Q: The target is a VRR-NUC domain-containing protein from Deinococcus.

Target sequence: MPFDETFLREYRRKHPHLFPEEAQPSPPPAPAPPRDNGYPDEAAFQVAAVRELTALGWHVQESYKGSRRGGSVYMTVGWPDLVLYLPDGRRRLWFAELKQPGNKPSDDQLACHARLRAAGFRVVVAYTLAELLAAEQEERA

Starting minibinder: MRELTEEQKERLRTSKDLLDSIAVFREVDGDYSAEDIAAQIQALRTAKDGDDKVARFEAVRRARQ

This is the structural model for those sequences.
Amino acid sequence: MPFDETFLREYRRKHPHLFPEEAQPSPPPAPAPPRDNGYPDEAAFQVAAVRELTALGWHVQESYKGSRRGGSVYMTVGWPDLVLYLPDGRRRLWFAELKQPGNKPSDDQLACHARLRAAGFRVVVAYTLAELLAAEQEERA
Amino acid sequence: MRELTEEQKERLRTSKDLLDSIAVFREVDGDYSAEDIAAQIQALRTAKDGDDKVARFEAVRRARQ
Repeated sequence: MPFDETFLREYRRKHPHLFPEEAQPSPPPAPAPPRDNGYPDEAAFQVAAVRELTALGWHVQESYKGSRRGGSVYMTVGWPDLVLYLPDGRRRLWFAELKQPGNKPSDDQLACHARLRAAGFRVVVAYTLAELLAAEQEERA
Repeated sequence: MRELTEEQKERLRTSKDLLDSIAVFREVDGDYSAEDIAAQIQALRTAKDGDDKVARFEAVRRARQ
């Protein structure tokens, strides 16, 4: 019995004999899935992400991607690209993994994200700047 | 500031994962901030050996008390 537009649209689609003047127009083509996020590679995406998050007041640590052989004995496999926090005395600290569309987090990254989440940290995987900024708005609230 | 126990120092010294080191931090500094966690992450990720991990962990705590 809902009268909202979504219900009415589905009802007309399922009962075409009741709406002959709206009889089955070809559906518009489904939008193609996004092929890129406007950046040529992850490095460019990360530069833009860091700039936007910093402009919004976040402190941003870009994670170390690796070490020289023998230069560090401390490496966390799959560690997220960004550590983000507000220095306001609250415990607003979260992690972001940035990926170009079409790439997935590695198995090592997925395992690291699961451990971080089990420890109570939010980890966001973002493929576009809009996704990242939407997550930022949720964290800021 | 609470001193690290020898067991906690050994856990830091032998840890292979930043999250293990953060667990030690939460045990000794229950009233920590996001900035305290971030400072430890920054300091520990380039430690040269286990003794350096302990030294860096303690130095960050002292600087932030």

A: All structures and binding outcomes here are model predictions, so experiments might show something different.

Q: The first trial is L19Y/A47W/D49L. Binder L19, in helix 2, packs against target R115 and L116. In a binder loop, A47 shares a backbone hydrogen bond with target V73, which D49 grazes. Would you expect these mutations to destabilise the complex?

A: Yes, the complex is likely much less stable, and no reliable pose emerges. The larger side chains may crowd the interface, but their effects can't be separated.

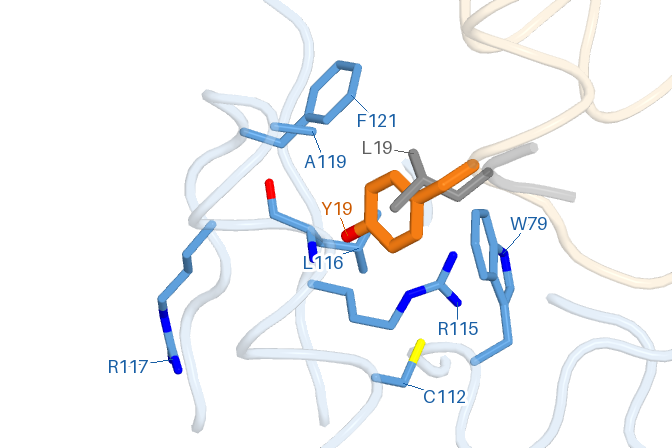
L19Y is overlaid on the earlier pose near target R115 and L116, with the old side chain gray, the new one orange and target residues blue. In every panel, a dashed line is a polar contact in that particular model; only those that persist from model to model count as bonds in the text.

Q: Binder loop residue Y32 lies against target R91 and hydrogen-bonds to it through its backbone, S33 brushes the same arginine, and A47 bonds to target V73. Is Y32F/S33N/A47R an improvement over the parent, the best design so far?

A: No, it's predicted to be a big step backward. The binder's placement becomes uncertain, leaving the cause unclear.

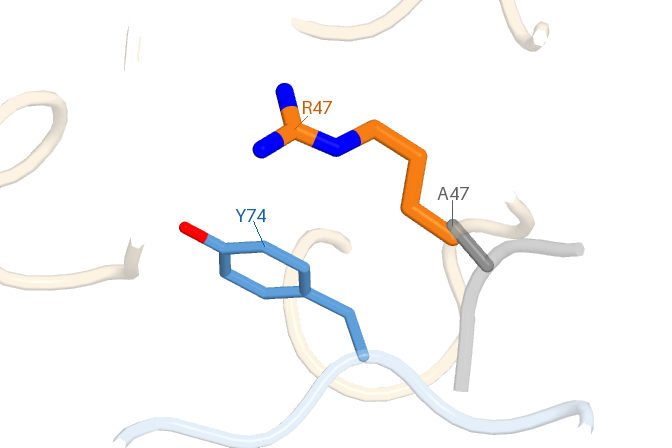
A47R is shown with target Y74.

Q: In binder helix 3, Q42 grazes target Q61 and L44 has no lasting contact, while loop residue K48 skims target G71 and V73. Does Q42H/L44K/K48L make the binder stickier?

A: No, it's modelled as far less sticky, with no dependable pose. Such light original contacts don't explain the loss.

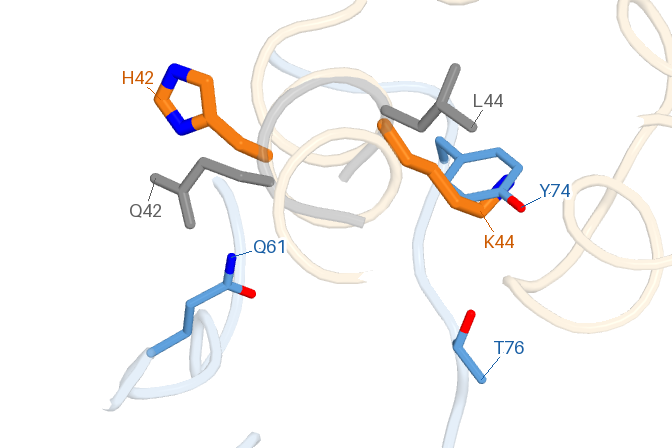
Q42H and L44K are overlaid on the earlier pose near target Q61, Y74 and T76.

Q: Binder loop residue D17 touches target T76 and forms a salt bridge with target R115. In helix 3, E35 meets target Y85 and P87, and I41 meets target W79 and F95. Would you call D17R/E35I/I41V a stronger or weaker binder?

A: Much weaker in the prediction, with no clear placement. Arginine may repel target R115, and valine may underfill the aromatic patch.

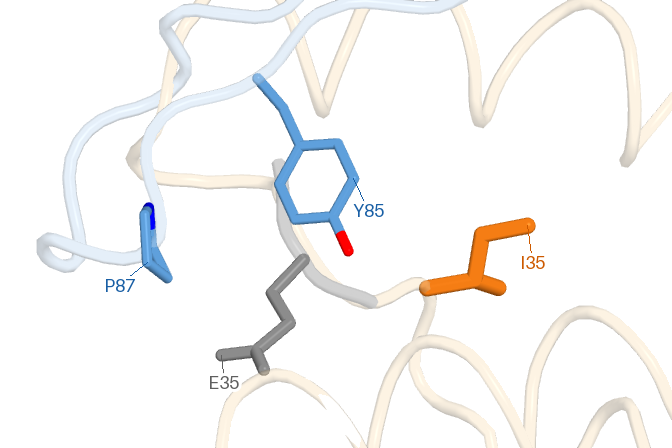
E35I is overlaid on the earlier pose beside target Y85 and P87.

Q: L19W/Q42Y/K48S replaces the leucine against target R115 and L116, plus the light contacts with target Q61, G71 and V73. Can it out-bind the parent?

A: No, it's expected to fall far short, and its pose is unresolved. Both aromatic replacements of binder L19 accompany large losses, suggesting limited room, though neither comes alone.

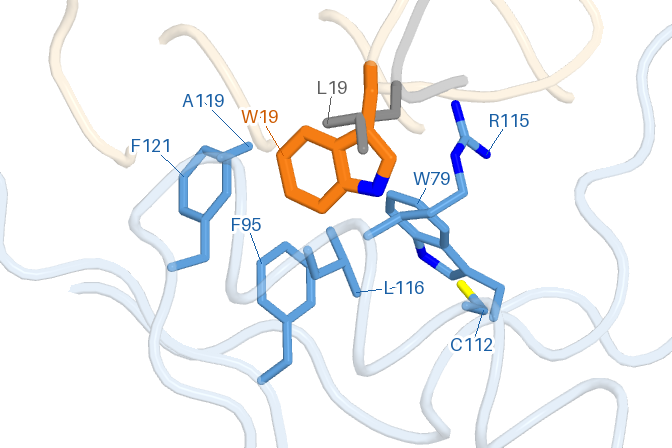
L19W is overlaid on the earlier pose among target W79, R115, L116 and F121.

Q: Binder F25, in helix 2, makes no consistent target contact. For binding, is F25L an improvement or a regression?

A: A predicted improvement, so this becomes the parent. Leucine makes no consistent contact either, and binder D20 loses its salt bridge to target R115. The contacts don't explain the gain; perhaps leucine fits better within the binder.

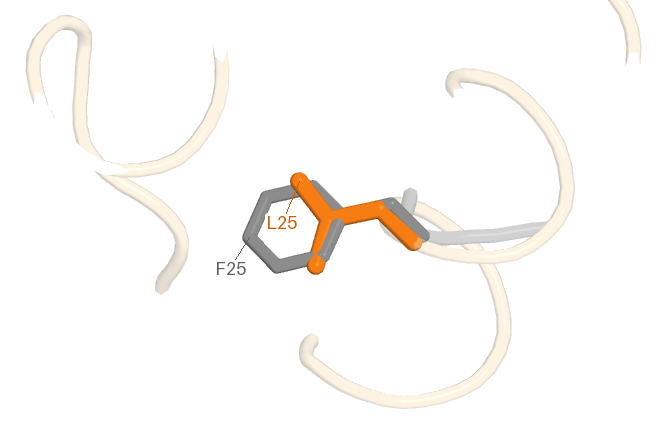
F25L is shown with no target residue close enough to draw.

Q: Would you expect Y32M, replacing the loop tyrosine that holds target R91, to destabilise the complex?

A: Yes, it's likely greatly destabilised. Methionine only grazes target R91 and the backbone hydrogen bond disappears, although binder D20 regains its salt bridge. The flat tyrosine ring may support the arginine and position the loop.

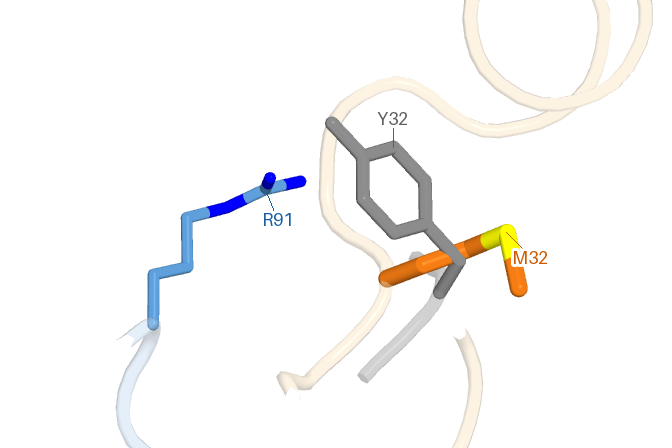
Y32M is shown with target R91.

Q: Binder D17 bonds to target T76 and R115. In helix 3, A34 sits against target R91 and L93, and E35 against target Y85 and P87. Is D17L/A34I/E35L an improvement?

A: No, predicted binding drops steeply, with no trustworthy pose. Leucine can't make aspartate's salt bridge, and isoleucine may be too bulky, so several causes are plausible.

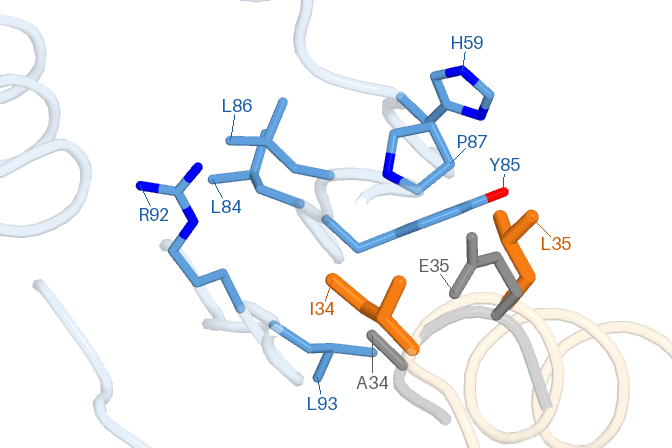
A34I and E35L are overlaid on the earlier pose near target Y85, P87, R92 and L93.

Q: Binder S33 brushes target R91, while L44 and helix 4's D52 have no lasting target contact. Does S33T/L44A/D52E make the binder stickier?

A: Yes, it's computed to be stickier, and all three mutations carry forward. Their own contacts are unchanged, but binder L18 now also nestles against target T76. Alanine and glutamate suit helices, so the fold may be steadier, though no single mutation can take credit.

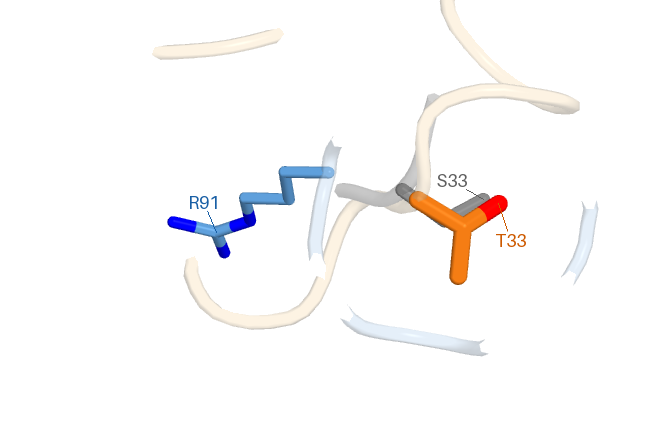
S33T is shown with target R91.

Q: Binder Q40, in helix 3, has no regular partner on the target. Would Q40L give a stronger or weaker binder?

A: Weaker, by prediction. Leucine finds no partner either. Binder L18 and I22 lose their packing against target T76 and F121 respectively, and binder G30 loses its backbone hydrogen bond to target R91. The effect is presumably indirect.

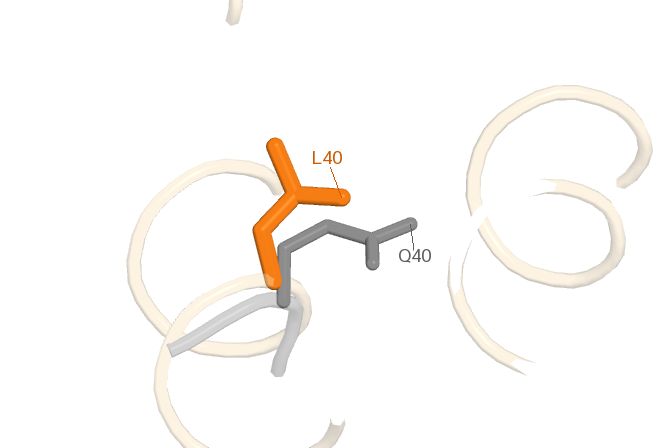
Q40L is shown with no target residue in drawing range.

Q: In helix 2, binder L18 rests on target T76 and W79, with a backbone hydrogen bond to that threonine, and L25 has no stable contact. Helix 3's I37 meets target L93 and F121. Can L18P/L25F/I37T out-bind the parent?

A: No, it's predicted to fall well short, without a settled pose. Proline lacks a backbone NH to donate, threonine puts polarity against a greasy surface, and L25F reverses an earlier gain. Any could contribute.

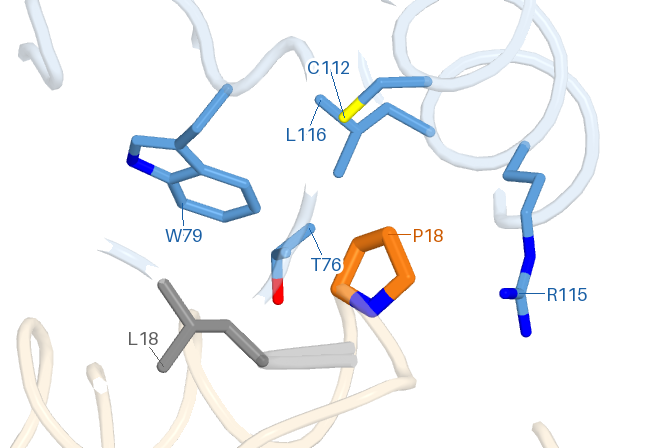
L18P is shown with target T76, W79 and R115.

Q: Binder D17 pairs with target R115, helix 2's I22 touches target F121, and Y32 holds target R91. Is D17E/I22T/Y32W an improvement or a regression?

A: A large predicted regression, with no reliable placement. Keeping the charge at 17 and a ring at 32 isn't enough here; exact shape may matter, or threonine may be too polar at 22.

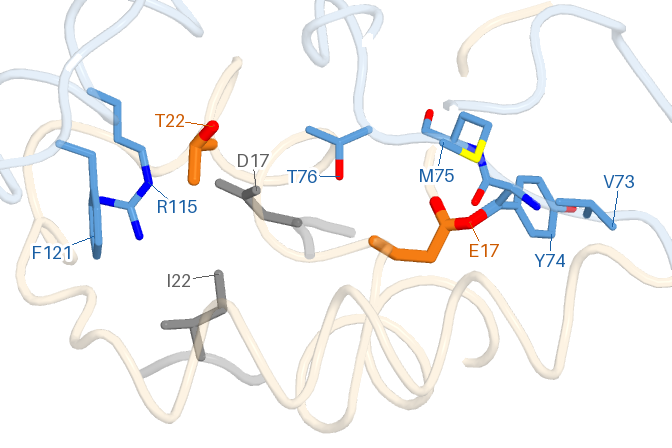
D17E and I22T are shown with target T76, R115 and F121.

Q: Binder D36, in helix 3, has no persistent target contact. Would you expect D36E to destabilise the complex?

A: Yes, it's likely destabilised. Glutamate has no persistent contact either, and binder D17 even gains a hydrogen bond to target T76, so the contacts offer no explanation.

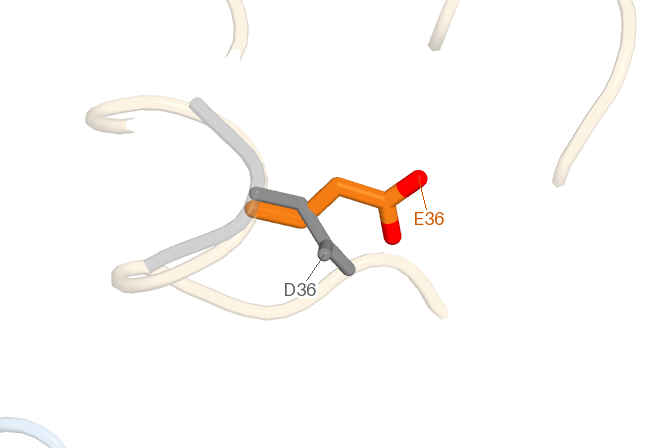
D36E is shown with no target residue near enough to include.

Q: Binder I41 nestles against target W79, V83 and F95. Is I41Q an improvement over the parent?

A: No, it's a major step backward in modelled binding, and the pose becomes uncertain. This hydrophobic patch probably can't replace the hydrogen bonds that glutamine's amide makes with water.

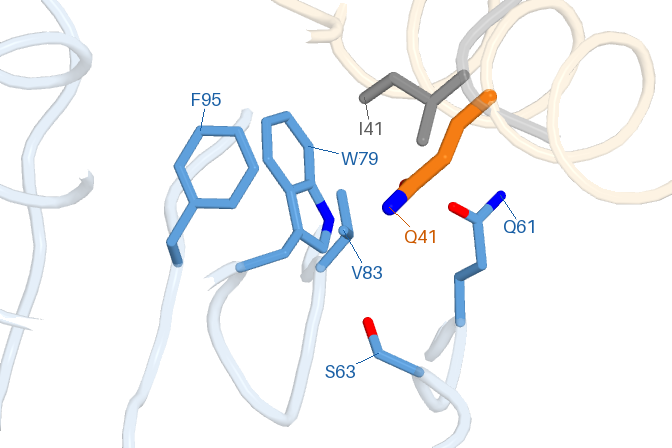
I41Q is overlaid on the earlier pose near target W79, V83 and F95.

Q: Binder K9, V24 and Q40, in helices 1, 2 and 3, all lack lasting target contacts. Does K9R/V24L/Q40L make the binder stickier?

A: Yes, it's predicted to be stickier and becomes the parent. The new side chains also lack lasting contacts, but binder D17 gains packing and a hydrogen bond with target T76, and binder L18 pairs backbones with target Y74. The contacts lost with Q40L alone vanish again, so those losses don't dictate the outcome. K9R, V24L or both may adjust the fold to offset or accommodate Q40L.

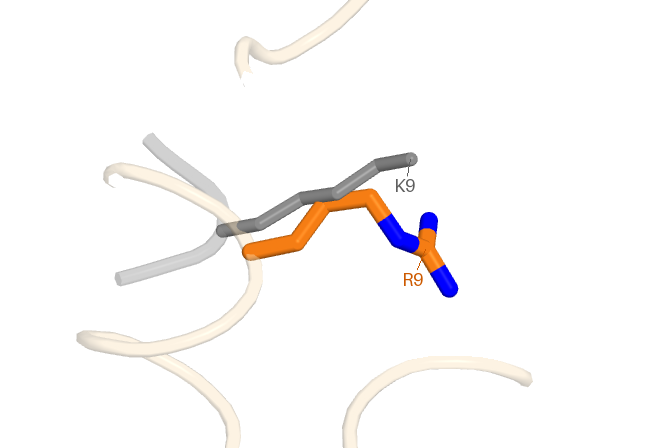
K9R is shown with no target residue close enough to draw.

Q: Binder R26, in helix 2, hydrogen-bonds to target A119's backbone and leans on target F121. E35 meets target Y85 and P87, and A44 skims target G71, Y74 and M75. Would you call R26L/E35Y/A44N stronger or weaker?

A: Far weaker, as computed, with no convincing pose. Leucine can't supply arginine's side-chain hydrogen bond, though the other mutations may also matter.

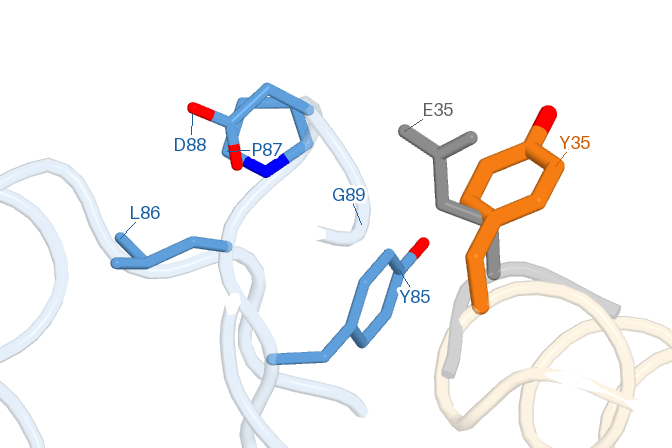
E35Y is overlaid on the earlier pose near target Y85, P87 and D88.

Q: Binder A34 now rests against target L93. Can A34I alone out-bind the parent?

A: No, it's expected to fall far short. Isoleucine reaches target R91 and R92 as well as L93, and binder R45 gains a hydrogen bond to target E62's backbone. Added contacts needn't mean a better fit: the branched side chain may strain a closely seated helix.

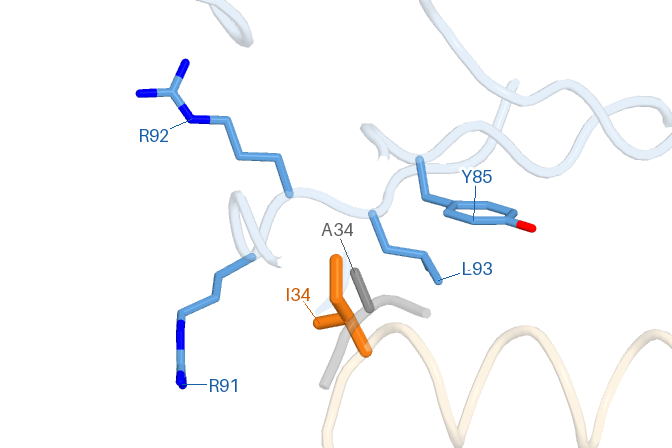
A34I is shown with target Y85, R91, R92 and L93.

Q: Which design is best overall?

A: The one carrying K9R/V24L/F25L/S33T/Q40L/L44A/D52E. It's predicted to bind far better than the start, with a confidently modelled interface.

Final sequence: MRELTEEQRERLRTSKDLLDSIALLREVDGDYTAEDIAALIQAARTAKDGDEKVARFEAVRRARQ

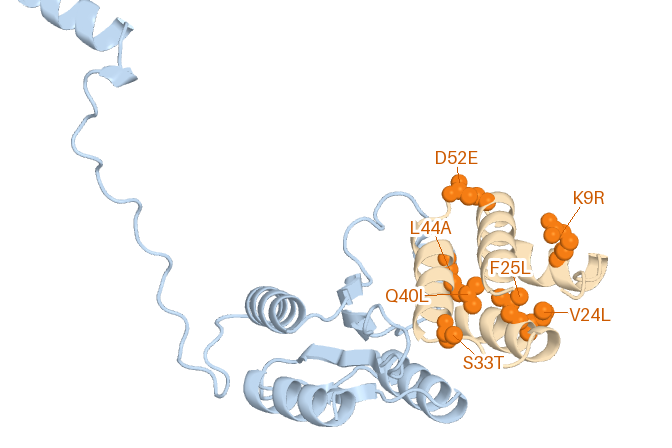
The final complex shows the target in pale blue and the binder in pale orange, with side chains that differ from the start as orange spheres.

Q: What does this target want from a binder?

A: The predictions favor aliphatic side chains on its hydrophobic surface: binder L18 and L19 around target W79 and L116, I37 against target L93 and F121, and I41 against target W79, V83 and F95. Around these, acidic binder D17 and D20 pair with target R115, binder R26 bonds to target A119, and binder E35 and R45 rest on target Y85 and S63 respectively. The start of helix 2 offers its backbone to target Y74 and T76.

Single mutations argue most clearly for keeping binder position 41 hydrophobic, 34 small and 32 a tyrosine. Combined mutations suggest, less firmly, avoiding aromatics at 19, proline at 18 and replacements of D17. The predicted gains all come from positions with little or no target contact, so the predictions favor preserving the binding face and tuning the scaffold behind it, although changes there can also hurt.